# Reading a nanobody interface with an ABC transport auxiliary lipoprotein

The target is a protein from Pseudomonadota that contains an ABC-type transport auxiliary lipoprotein component domain. The site the nanobody covers combines strands, loops and the edge of a helix.

Target sequence: MRLFPIAAALSLAACGTVQSTQYFVLPDSRYIRPATQGGETAVEVRLAEPLKRGGLVYQTDPYRLNTAQNHVWADTLDDMLEAALSNAFNRLDSTRIFVPASRSGSTEKWTVYIDAFQGSYTGKTLISGYAVLPDGTNRPFHIETEQQGDGYAAMTAALEQGLKQAAQQMVE

Starting nanobody: QLQLVESGGGLVQAGGSLRLSCTASGSNYPMGWFRQGPGKEREFVAYISSDGGSTYYADSVKGRFTISRDNAKNTLYLQMNSLKSEDTAVYYCAANSPEGGPILVWGKGTRVTVSS

Backbone model:
């Protein structure tokens, strides 16, 4: 005897069109190895837990962070930052070759801890953390950048601007 | 399309009061007030959740300014008491993404001048 499944065709009303996911990049996250000669320094990025979830992070009030569901980084954020910071360090320091840790076998390593990489209800973005150099030097950074325009694109542009400043602080 | 219109700015003496309004095309947005004084960057003033249940203030205005909203009228308010000369600025309202994302739209601003 065959059971007739009662097809509850549309027992559940559709709530409308699902928004498509938007993917964000940092423009300077494609690594370009400089043509200069020198020893390699590996750049490793380590992210605080909220930054590992893939969505763009936004502080909604003094106590809460939100991770966007439909606005995500196009690659893992640590890989993008390793490339972007390596590129920035190579423009700032020509005495060595900075290379993303995934592409270098060097034991000479800068470890960059990123504690915040986020927008905020205050209208600013925050990039904070510190670099640990091979000689044990710690180089902190705390960069706030005003979001000039609207939406996640303007937030990402402010984050990119802040990252350039963070790189400068780490190399000085 | 979401639009924000501020009103209520003007000239007021130090120690006085003023109430700003901002009309929005919806009531499901978290909202805030910002200000830009002469020669300064725009700074945060106050924030209110979409349902009005949570409010936050910059330290410089705590105890003097009150943010509120009337969701039936889609209107955001800023009551400014005990005004000081450093409160002189163009005041902007802003609306955030409902899902807790970045600022989606800024108002055009309304000028507040506090004279001594």

Residues are numbered sequentially along each chain, without an antibody numbering scheme. All structures and outcomes are computed rather than measured, with each effect resting on how a structure prediction rates the interface.

The nanobody's framework residues F34 and F44 lie against the target loop Y121–G123, and its R42 forms a salt bridge with target E146. Its third complementarity-determining loop, CDR3, meets target Y58 and N66 in strands, the loop Q147–G151, and the helical Y152 and M155. Each candidate mutates the nanobody, starting from the best design so far, and is compared with that design.

## CDR3 beside target Y58 and Y152

What does S97Y do, given that S97 has no consistent contact with the target?

This candidate is predicted to bind much more tightly and becomes the best design so far. Y97 rests against target G151 and Y152, so its aromatic ring probably covers a surface that serine is too short to reach.

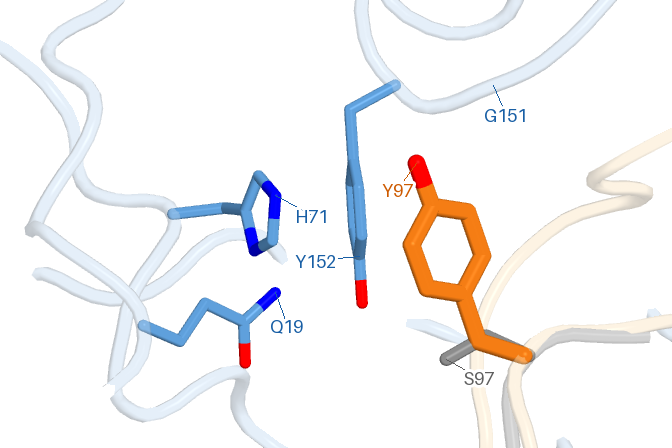
S97Y is shown with target Q19, H71, G151 and Y152, with the old side chain gray, the new one orange and target residues blue. The close-ups each come from a single predicted structure, whose polar contacts are dashed; the description keeps to bonds found in a majority of the models.

The backbone of G101 hydrogen-bonds to target Y58, while L104 grazes target D150 and G151. How does G101S/L104R fare?

It is expected to be a weaker binder. S101 lies against target Y152, and R104 hydrogen-bonds to target Y58 and the Y121 backbone. Despite further gains elsewhere, the nanobody loses the R42 salt bridge and the contact of Y97 with target Y152, which may cost more.

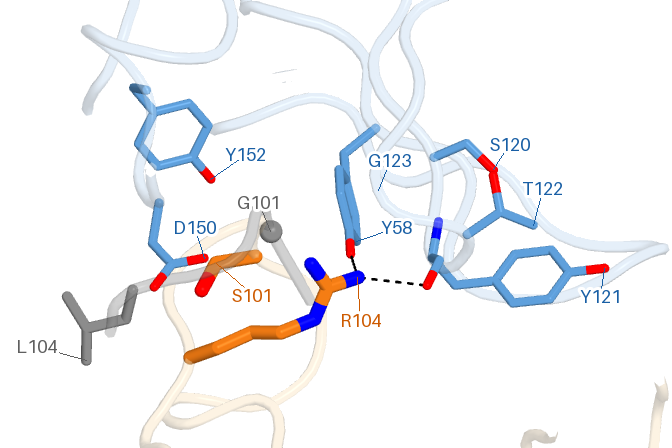
G101S/L104R is shown with target Y58, Y121, D150 and Y152.

What follows from E99H/P102V, where E99 brushes target N66 and P102 nestles among target Y58, G151, Y152 and M155?

The pair is predicted to destabilize the complex greatly. The nanobody cannot be placed reliably, so no contacts explain the result, and neither mutation can be blamed alone.

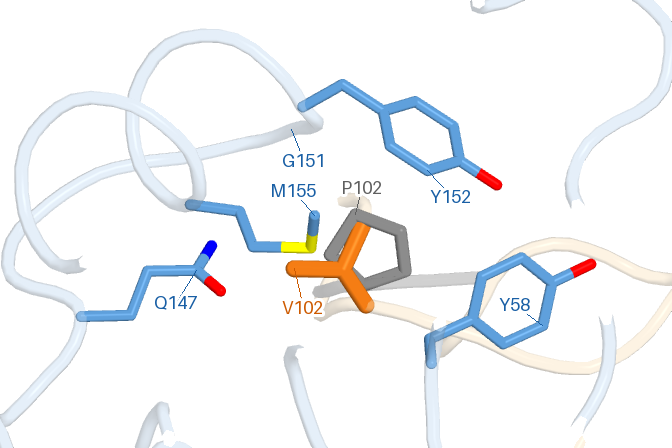
P102V is shown with target Y58, Q147, G151, Y152 and M155.

## CDR3 along the target's Q147–G151 loop and helix

The backbone of I103 hydrogen-bonds to target Q147 and to the backbone of target G151. What is the effect of I103P?

Binding is predicted to be much weaker. P103 gives up those bonds and sits among target Y58, G151, Y152 and M155, while P102 loses target M155. Proline has no backbone NH to donate, which may encourage this slip along the site.

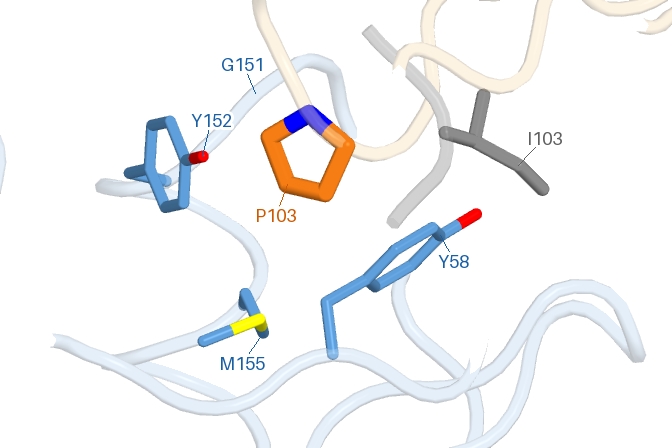
I103P is shown with target Y58, G151, Y152 and M155, with the old binder laid onto the new pose.

Y97 and P102 both touch target G151 and Y152, and P102 also reaches target Y58 and M155. What happens with Y97W/P102H?

These mutations are predicted to be very harmful, and no dependable binding arrangement emerges. Two larger rings may crowd the same patch, although their separate effects are unknown.

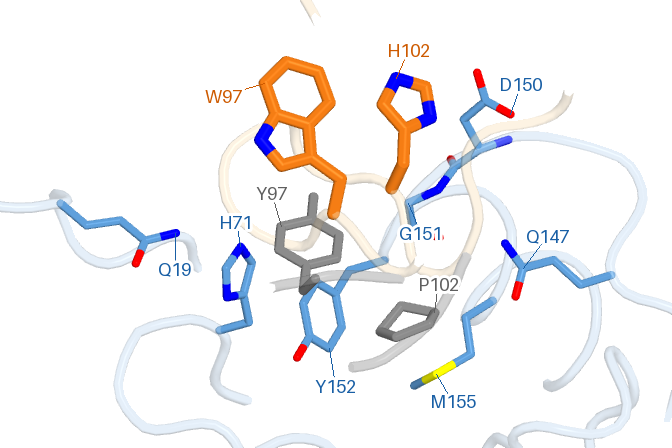
Y97W/P102H is laid onto the earlier design's pose, beside target H71, G151, Y152 and M155.

How does I103A fare at the residue whose backbone bonds to target Q147 and G151?

The candidate is expected to be a far weaker binder, and its position on the target is uncertain. Alanine retains the backbone NH, so the result suggests that the isoleucine side chain matters too, perhaps by holding CDR3 in shape.

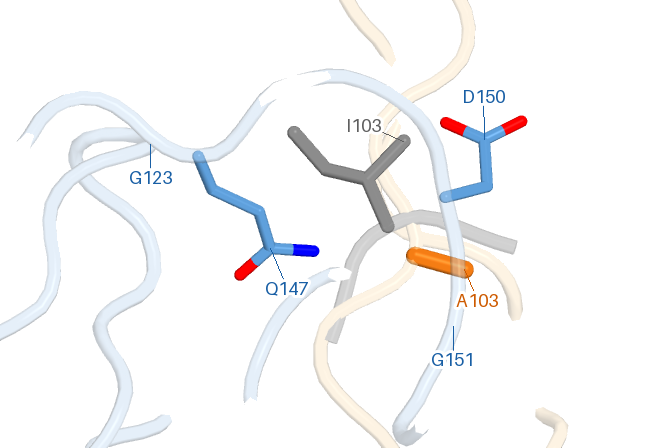
I103A is shown with target G123, Q147, D150 and G151.

I103 bonds to target Q147 and G151, and L104 lightly touches target D150 and G151. What does I103P/L104E do?

It is predicted to bind more weakly. P103 keeps a backbone bond to target G151, while E104 contacts that glycine and hydrogen-bonds to the target Y152 backbone. R42 gains a salt bridge to target D150, but losing the bond to target Q147 and the contact between Y97 and target Y152 may outweigh this.

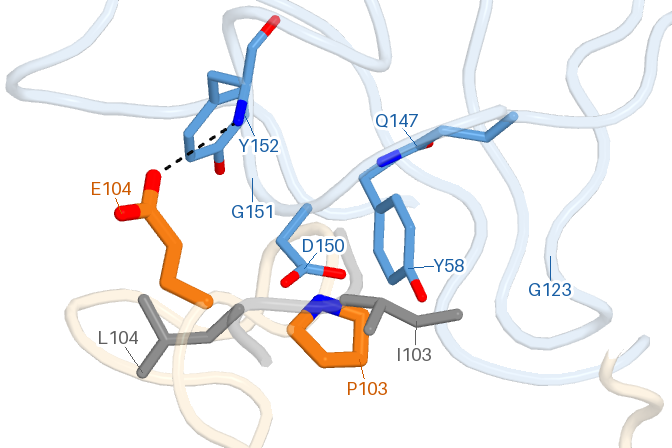
I103P/L104E is shown with target Q147, D150, G151 and Y152.

L104 only skims target D150 and G151. What comes of L104F?

A large destabilization of the complex is predicted. F104 makes only glancing contact with target Y58, Y121 and D150, and the nanobody shifts. N96 loses its hydrogen bond to target Y58, and Y97 leaves target Y152. The ring seems to disturb its neighbors while adding little.

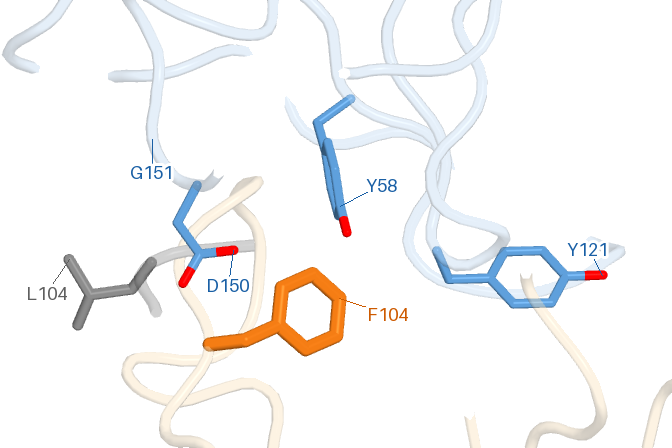
L104F is shown with target Y58, Y121, D150 and G151.

What about L104K, which replaces the same leucine at the fringe of target D150 and G151?

This candidate is predicted to bind far more weakly. K104 only brushes target Y58, Y121 and D150, forming no salt bridge with the aspartate. Although other contacts appear, the R42 salt bridge and the N96 bond to target Y58 disappear, suggesting that a long side chain fits poorly here.

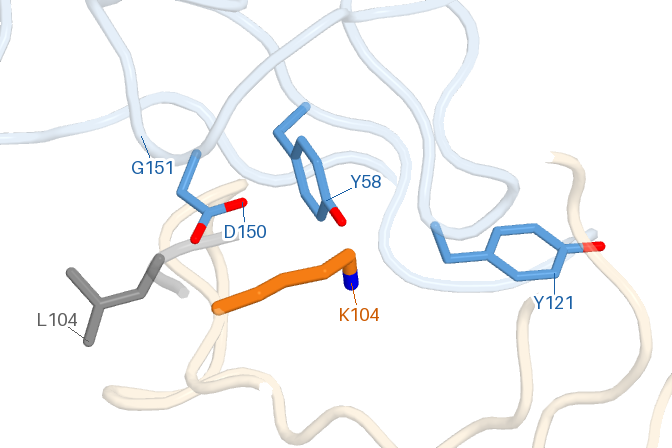
L104K is shown with target Y58, Y121, D150 and G151.

## The tip and flanks of CDR3

E99 has a faint contact with target N66, and the G101 backbone bonds to target Y58. How does E99W/G101L affect the complex?

The pair is predicted to destabilize it severely, leaving no trustworthy placement. Glycine allows tight turns and close approaches that leucine may prevent, but the tryptophan could also contribute.

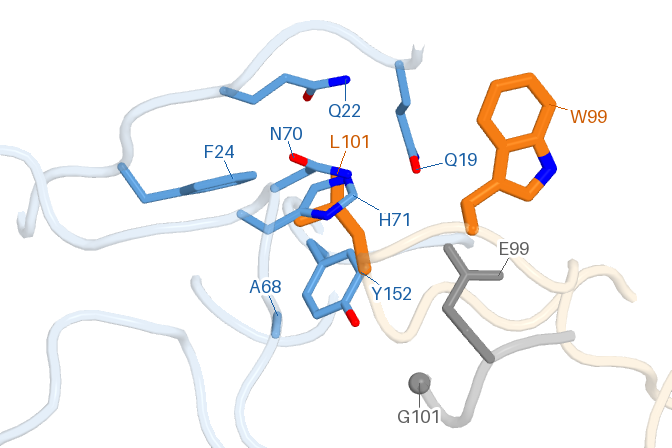
E99W/G101L is laid onto the earlier design's pose, beside target F24, A68, N70, H71 and Y152.

Y97 lies against target G151 and Y152. What is the effect of Y97N?

The mutation is predicted to be harmful. N97 retains only a slight touch on target Y152, supporting the idea that tyrosine contributes through its reach and broad ring.

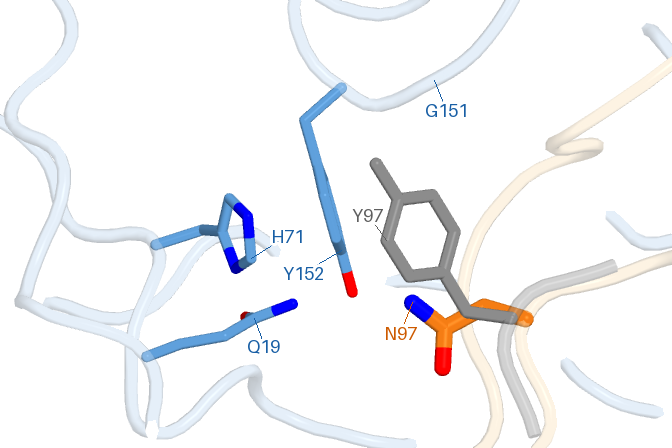
Y97N is shown with target Q19, H71, G151 and Y152.

What does I103T do where isoleucine makes backbone bonds to target Q147 and G151?

A much weaker binder is expected. T103 contacts target D150 and bonds to the target G151 backbone, while P102 now bonds to target Q147 and G151. N96 loses its bond to target Y58, and Y97 loses target Y152. Threonine is branched like isoleucine but smaller and polar, so nonpolar bulk probably helps align this segment.

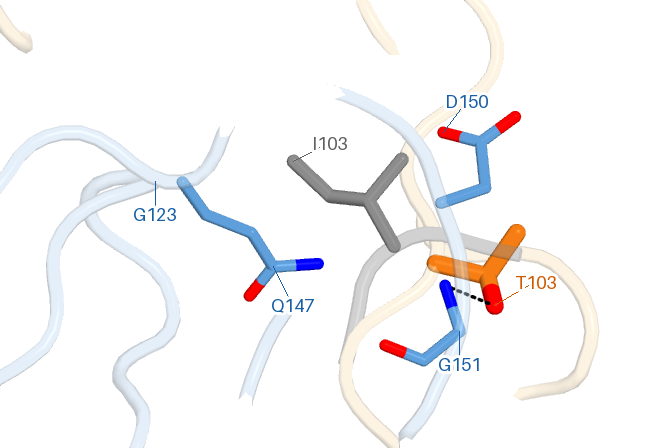
I103T is shown with target G123, Q147, D150 and G151.

L104 has only marginal contact with target D150 and G151. How does L104A fare?

It is predicted to stabilize the complex and joins S97Y in the best design so far. A104 grazes the same residues, and P102 loses contact with target G151, so the contacts do not explain the gain. A small side chain may simply let the loop settle with less strain.

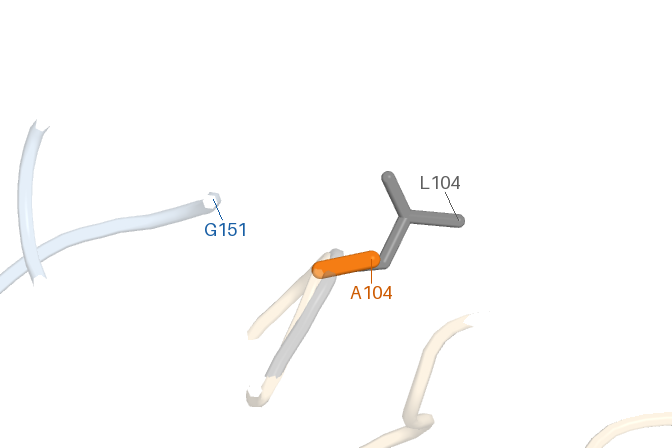
L104A is shown with target G151.

## CDR3 among target Y58, Y121 and Y152

N96 hydrogen-bonds to target Y58, and P102 sits against target Y58, Y152 and M155. What follows from N96Y/P102V?

The candidate is predicted to bind more tightly, and both mutations are carried forward. Y96 rests on target Y121 and hydrogen-bonds to its backbone, while V102 keeps proline's partners. The loop tip releases its backbone bonds to target N66 and Y58. Instead, E99 engages target Y58 and Y152, and G101 pairs with the target Y121 backbone. This rearrangement may underlie the gain, which cannot be assigned to either mutation alone.

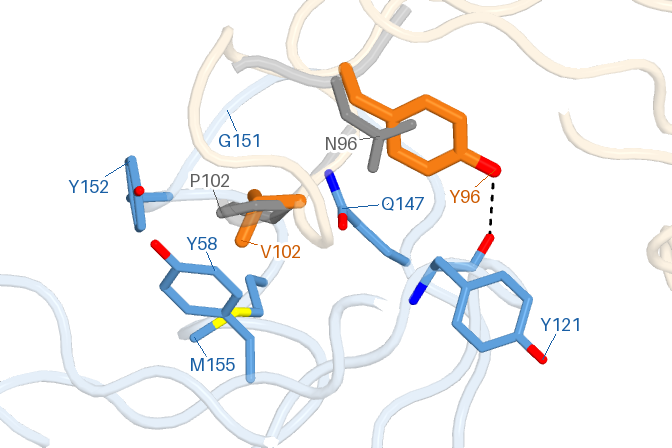
N96Y/P102V is shown with target Y58, Y121, Y152 and M155.

G101 now shares a backbone hydrogen bond with target Y121. What happens with G101I?

The mutation is predicted to be highly harmful, and the nanobody has no reliable placement. A branched side chain probably obstructs the close approach or backbone shape that glycine permits.

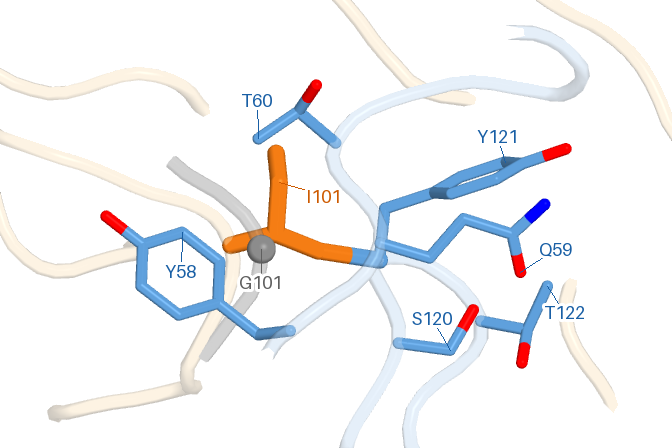
G101I is shown with target Y58, T60, S120, Y121 and T122.

Y97 contacts target G151 and Y152, while E99 leans on target Y58 and hydrogen-bonds to target Y152. What does Y97D/E99D do?

Weaker binding is predicted. D97 touches and hydrogen-bonds to target Y152, and D99 moves to target N66 and A68–H71, forming new hydrogen bonds. These may not repay the loss of the tyrosine ring and of the G101 bond to target Y121, since polar groups must shed water to pair.

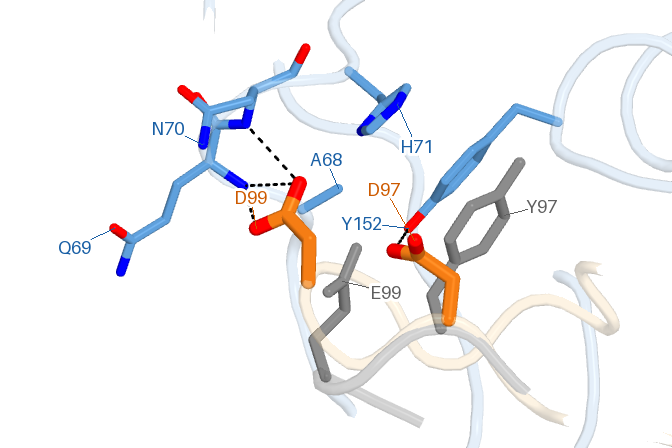
Y97D/E99D is shown with target A68–H71 and Y152, with the old binder laid onto the new pose.

E99 engages target Y58 and Y152, and A104 skims target D150 and G151. How does E99Y/A104Y fare?

It is expected to be a much weaker binder. Y99 only brushes target T60 and N66, and Y104 touches target D150 and G151 as lightly as alanine does. Lost glutamate contacts, bulk at position 104, or both could be responsible.

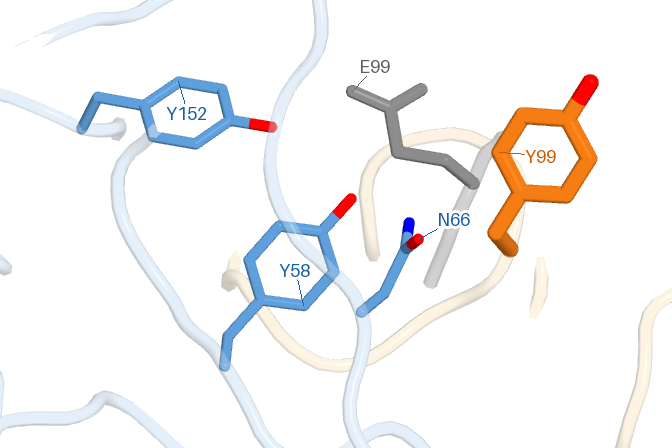
E99Y is shown with target Y58, N66 and Y152.

## The whole interface

The best design overall carries N96Y/S97Y/P102V/A104 in place of the starting residues, the alanine coming from L104A. It is predicted to bind far more tightly than the start, with a confidently modelled interface.

Final nanobody: QLQLVESGGGLVQAGGSLRLSCTASGSNYPMGWFRQGPGKEREFVAYISSDGGSTYYADSVKGRFTISRDNAKNTLYLQMNSLKSEDTAVYYCAAYYPEGGVIAVWGKGTRVTVSS

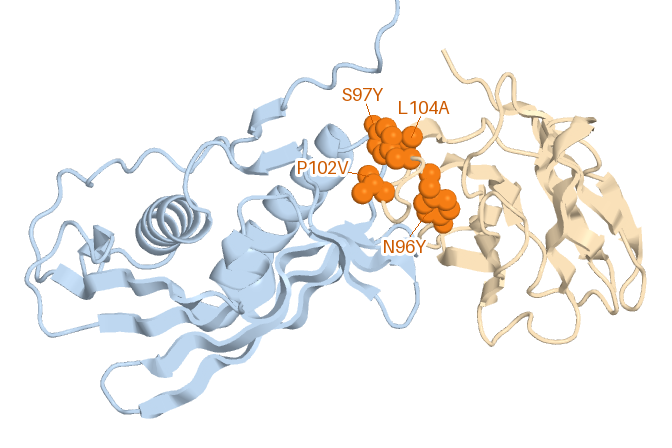
The whole final complex is shown with the target pale blue, the binder pale orange and side chains that differ from the start as orange spheres.

The predictions favor a binder that covers the target's tyrosines and pairs its backbone with the neighboring loops. Tyrosine at nanobody position 97, against target G151 and Y152, gives the clearest gain. Y96 on target Y121 and a compact, nonpolar V102 against target Y58, Y152 and M155 are favored as a pair. E99 also meets target Y58 and Y152, though it is never mutated alone.

For backbone pairing, the predictions favor glycine at 101 beside target Y121 and isoleucine at 103 beside target Q147 and G151, followed by a small alanine at 104. Around CDR3, the nanobody's aromatic F34, F44 and Y47 cover target Y121–G123, its Y56 meets target D61 and P62, its W106 meets target G149 and D150, and its R42 pairs with target E146. None of these is tested by mutation.

The predictions argue against adding a side chain at 101, replacing I103 with proline or a smaller residue, putting a small polar residue at 97, or placing bulk or charge at 104. New hydrogen bonds count for little when they come with the loss of the packing and backbone pairing that position CDR3.